Interviewer: The target is a DUF937 domain-containing protein from Dokdonella: MALLEDILNRYLGGAAGANSAAEDFSHVAQNVPPDVLSKGIGAAFGSNATPDVGQMVAQTFANATPEQRAALLNHLAEMLGPNAGAVLGGLLGQGGAVGSVTADQAQQVDPQQVQVAVTQAQRHDPGIVDGLSDFYAQHSGLIKTLGGAALTIALAKISQHMKTA

The starting binder is a nanobody, numbered sequentially rather than by an antibody scheme: QVQLQESGGGLVQAGGSLRLSCAASGSIDNIYAMGWYRQAPGKEREQVAGILEGGKTNYADSVKGRFTISRDNDTVYLQMNSLKPEDTAVYYCAAHEGYSGGRRDRRVYWGQGTQVTVSS

Where do they meet?

Designer: Mainly along two stretches of the target. In the binder's CDR2, K56 hydrogen-bonds to the backbone of target F45, G46, T50 and P51. On the other stretch, binder A33 and H96 rest against target P126, binder Y32 and Y99 flank target D130, and binder D61 and R106 form salt bridges with target R123 and D125, respectively. Every structure here, and every gain, loss or tie, is computed rather than measured.

Interviewer: Do the binder mutations L52F, G55T, N58Q and G102L together strengthen or weaken the complex?

Designer: They weaken it greatly in the prediction, leaving no reliable pose. Originally, L52 lies against target V129 and the G55 backbone bonds to target N48. Larger residues may crowd that area, but no single mutation can be blamed.

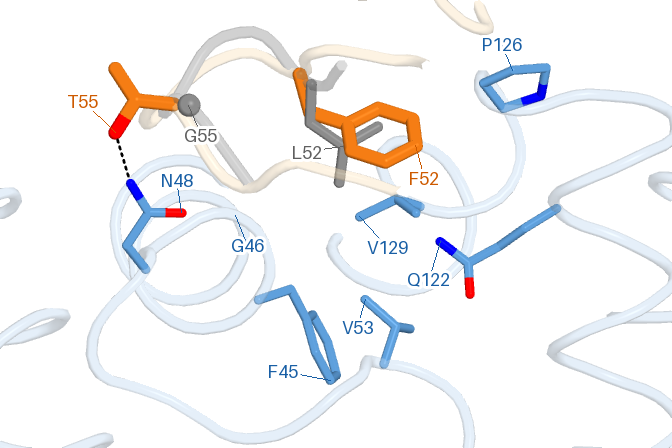
L52F and G55T, with old side chains gray, new ones orange and target residues, including N48 and V129, blue. Throughout, dashed lines are the polar contacts of just the one model drawn; a bond that most other predictions lack is treated as absent in the text.

Interviewer: Does the Y59F variant retain less affinity than the working design, which is still the starting sequence?

Designer: No, predicted affinity is about the same. The backbone hydrogen bond between Y59 and target R123 goes, as does that between binder G55 and target N48, so neither seems essential. Y59 stays.

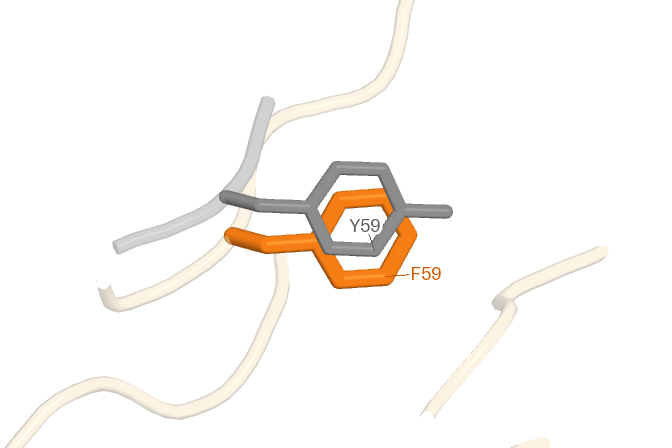
Y59F, with no target residue close enough to be drawn.

Interviewer: Do G55P and R104Y loosen or tighten the binder's grip?

Designer: Neither; the modelled grip is essentially unchanged, and neither mutation is kept. Tyrosine settles against target E78, which arginine only grazed, while binder positions 55 and 56 lose their backbone bonds to target N48. The effects may cancel, or each may be small.

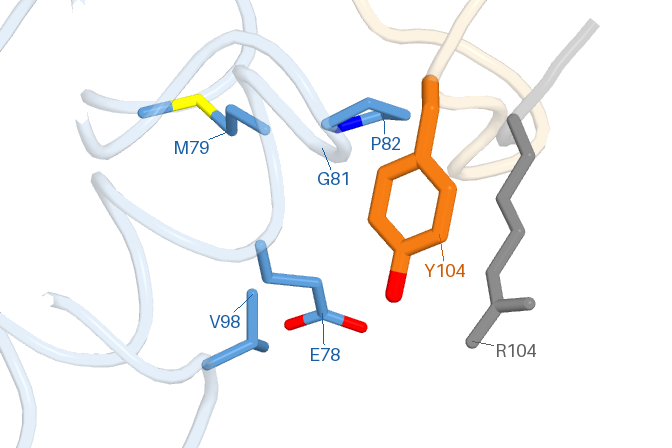
R104Y near target E78 and M79.

Interviewer: Would you keep the Y32I variant or drop it?

Designer: Either way; predicted binding hardly shifts, so Y32 remains. In CDR1, its ring covers target V129 and D130, whereas isoleucine only brushes target P126 and G127. That packing apparently contributes little.

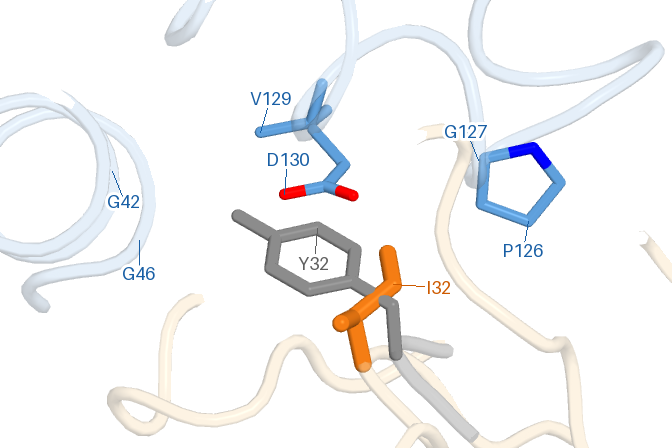
Y32I with target P126, G127, V129 and D130.

Interviewer: Do Y32G, G54L, G55I and Y59V strengthen or weaken the complex?

Designer: They are predicted to weaken it severely, and no dependable pose emerges. The variant removes the ring lying on target V129 and puts bulk on two CDR2 glycines beside target N48. Glycine permits tight turns, so the loop may be distorted.

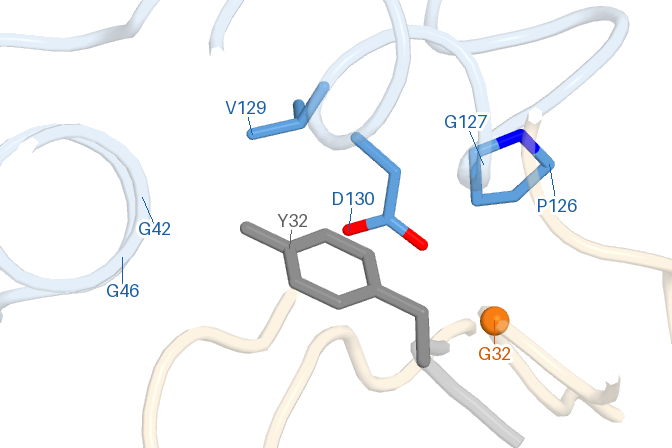
Y32G with target G42, V129 and D130.

Interviewer: Does the variant with K56N and H96V retain less affinity than the working design?

Designer: Yes, far less by the prediction, with no trustworthy placement. Asparagine is probably too short to reach the target backbone around F45, T50 and P51 as lysine does. H96V also alters a contact with target P126, so the causes are entangled.

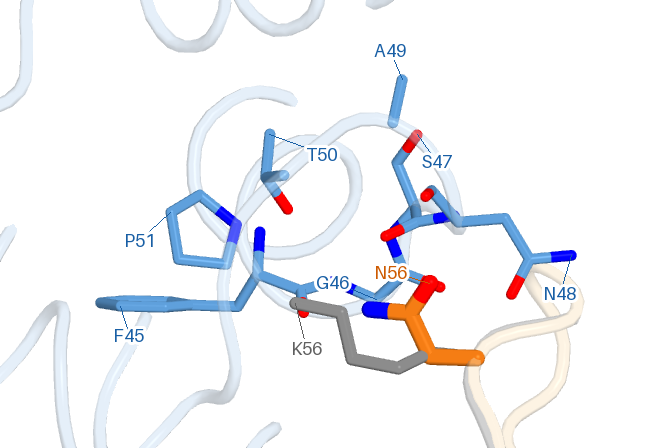
K56N laid onto the earlier design's pose, near target F45, T50 and P51.

Interviewer: What do A33L, G98A, Y99I and R104Y do to the grip?

Designer: They weaken the predicted grip, and the pose shifts. Y99 lay against target M79, D130 and G131 and made a backbone bond to D130; isoleucine scarcely reaches D130. Binder Y104 takes over the M79 and G131 contacts, and L33 still meets target P126, but binder H96 leaves it. The new contacts seem not to compensate.

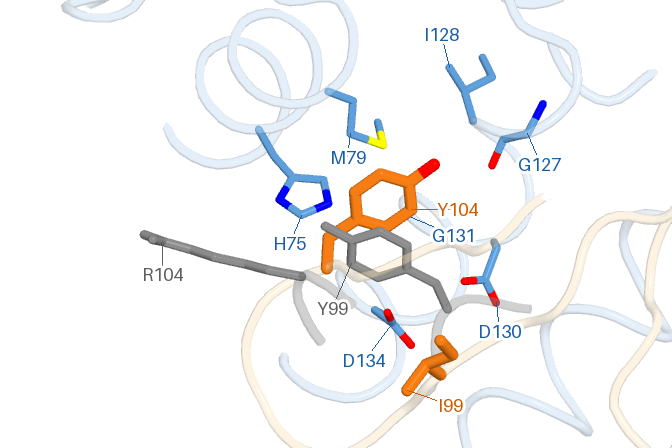
R104Y and Y99I near target M79, D130 and G131, with the old binder laid onto the new pose.

Interviewer: Would you keep or drop a variant with A33I, K56H, H96I and Y99M?

Designer: Drop it; computed binding suffers badly, and the pose becomes uncertain. It alters the binder's contacts with the target's F45 to P51 stretch, P126 and D130 all at once, so it says little about any one mutation.

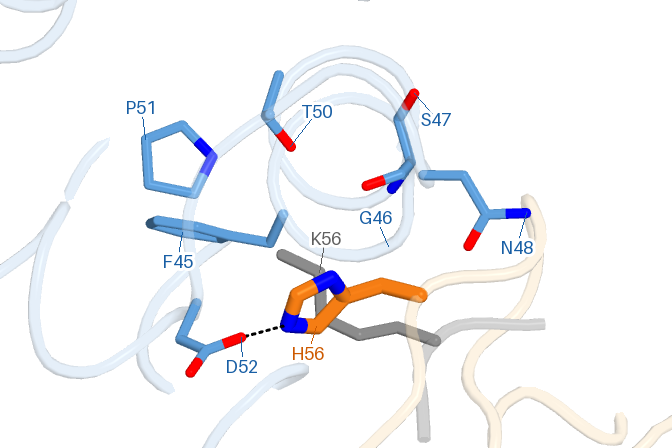
K56H with target F45, T50, P51 and D52.

Interviewer: Do Y32N, G55N, Y99R and R106L strengthen or weaken the complex?

Designer: They weaken the modelled complex. N32 gains a hydrogen bond to target D130 and R99 a salt bridge to target D134. However, position 99 leaves target M79, position 106 loses its salt bridge to target D125, and position 55 its bond to target N48. New polar pairs must pay for shedding water, and may not cover those losses.

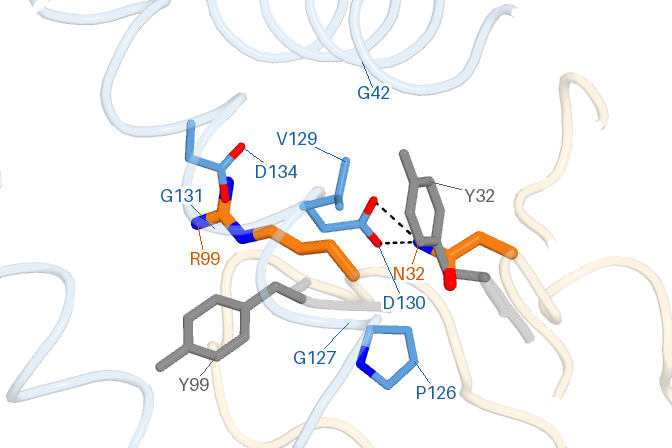
Y99R and Y32N with target D130 and D134.

Interviewer: Does K56H alone retain less affinity than the working design?

Designer: Yes, it is predicted to retain less. Histidine keeps the backbone bonds to target G46 and N48 and adds a hydrogen bond to target D52, but loses those to target F45, T50 and P51. Lysine's long chain and charged tip probably serve that cluster of oxygens better than a rigid ring can.

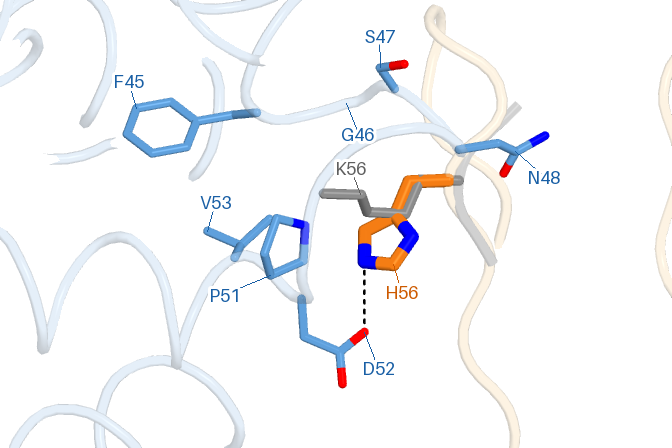
K56H with target G46, N48 and D52.

Interviewer: Do G55N and K56L loosen or tighten the grip?

Designer: They loosen it sharply in the prediction, leaving no convincing pose. Leucine's side chain cannot donate hydrogen bonds to the target backbone, which fits a need for lysine, although G55N may contribute. The working design is still the starting sequence.

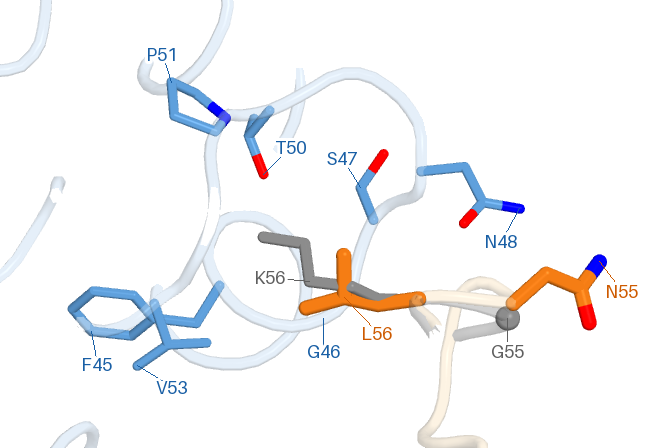
K56L and G55N laid onto the earlier design's pose, near target F45, N48 and T50.

Interviewer: Would you keep the G101Y variant or drop it?

Designer: Keep it; predicted binding improves, and this becomes the working design. The CDR3 glycine only skimmed target D134, whereas tyrosine lies against target P34, D35, D134 and A137. The ring probably helps by covering unused surface. A backbone bond also appears between binder G54 and target G46.

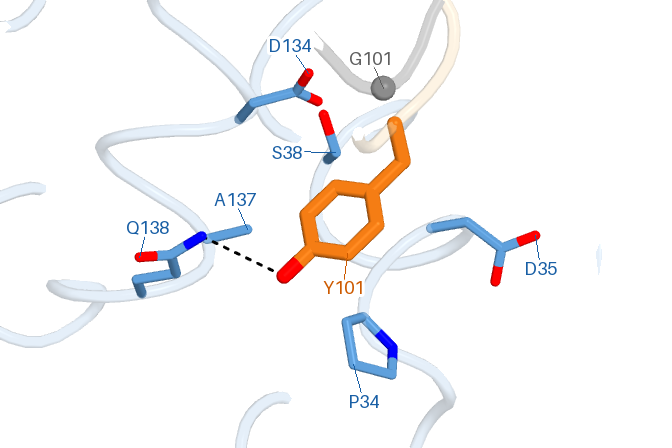
G101Y with target P34, D35, D134 and A137.

Interviewer: On that background, do L52I and Y99M strengthen or weaken the complex?

Designer: They strengthen it in the prediction, and both are carried forward. I52 meets target G46 and V129 just as leucine did. M99 keeps target M79, G127 and the backbone bond to D130, but trades packing on target D130 and G131 for I128. A flexible, nonpolar chain may suit that patch, though neither mutation is isolated. The gain comes despite lost hydrogen bonds from binder Y32 and G54 to target G42 and G46.

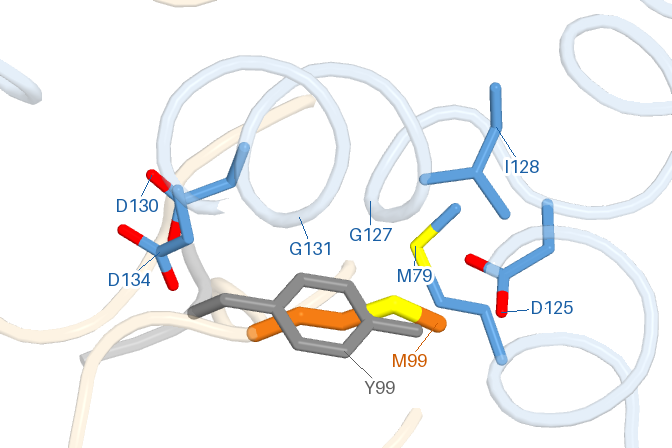
Y99M with target M79, G127, I128 and D130.

Interviewer: Does the R107P variant retain less affinity than this working design?

Designer: No, expected affinity is about the same, and R107 stays. Neither residue makes a lasting contact with the target. Nearby, binder M99 reaches target D125 and binder R104 reaches target M79, without evident benefit.

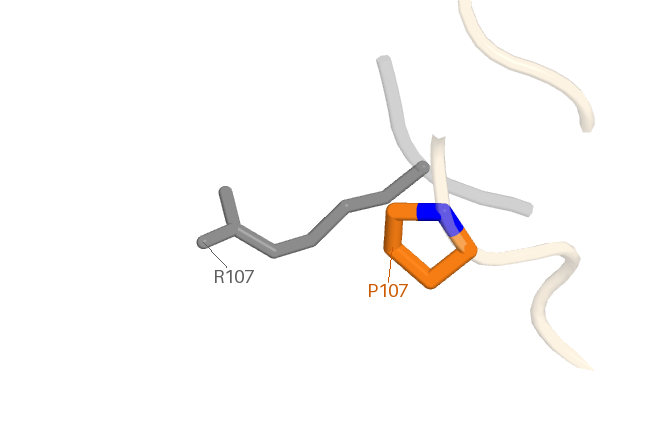
R107P, with no target residue near enough to be drawn.

Interviewer: How do E53D, E97P, R103T and D105N affect the grip?

Designer: They strengthen the predicted grip, and all four join the working design. Their own contacts don't explain it, since none does more than graze the target. Binder H96 gains a hydrogen bond to target D125, which binder M99 now also touches. CDR3 may sit more favorably, but that is an inference.

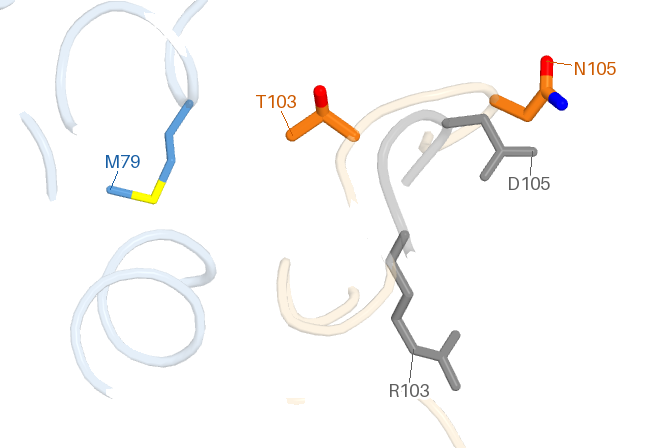
R103T and D105N with target M79, the old binder laid onto the new pose.

Interviewer: Would you keep the T103L variant or drop it?

Designer: Either way; computed binding barely moves, so T103 remains. Threonine brushed target M79, while leucine rests on target E78, and binder M99 loses contact with target D125. As with R104Y earlier, reaching target E78 comes with no net gain.

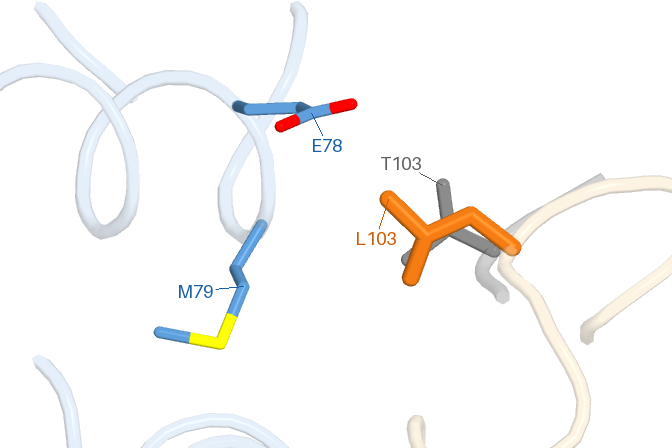
T103L with target E78 and M79.

Interviewer: Which design comes out best overall?

Designer: The one carrying L52I, E53D, E97P, Y99M, G101Y, R103T and D105N. It is predicted to bind far better than the start, with a confidently modelled interface: QVQLQESGGGLVQAGGSLRLSCAASGSIDNIYAMGWYRQAPGKEREQVAGIIDGGKTNYADSVKGRFTISRDNDTVYLQMNSLKPEDTAVYYCAAHPGMSYGTRNRRVYWGQGTQVTVSS

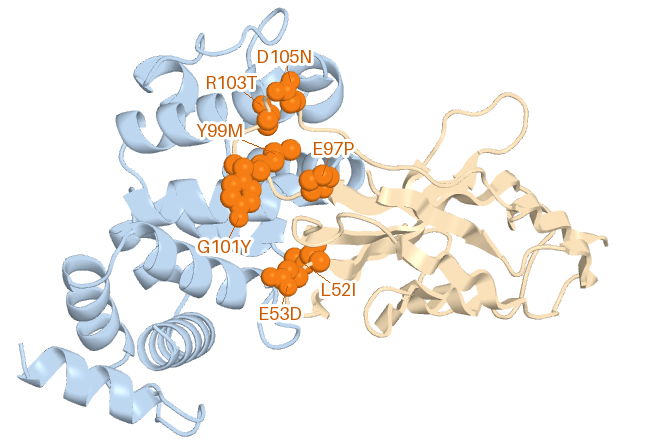
The whole final complex, target pale blue and binder pale orange, with side chains that differ from the start as orange spheres.

Interviewer: What does this target want from a binder?

Designer: The predictions favor lysine at binder position 56, bonding to the target backbone at F45, T50 and P51. Every variant replacing it fares worse. They also favor tyrosine over glycine at 101, the only gain traced to a single mutation, although its packing is not among the final model's steady contacts.

With less certainty, they favor aliphatic residues at binder 52, against target V129, and at 99, where methionine spans target M79 and I128. Binder A33 and H96 cover target P126. Around that packing, the target's charged residues have polar partners: binder H96 and R106 for D125, binder D61 for R123, and binder S100 for D130.

Extra packing on target E78 shows no predicted benefit, and binder positions 32, 59 and 107 each tolerate the single substitution tried. The predictions argue against replacing K56, adding bulk at several CDR2 positions together, or changing many established contacts at once.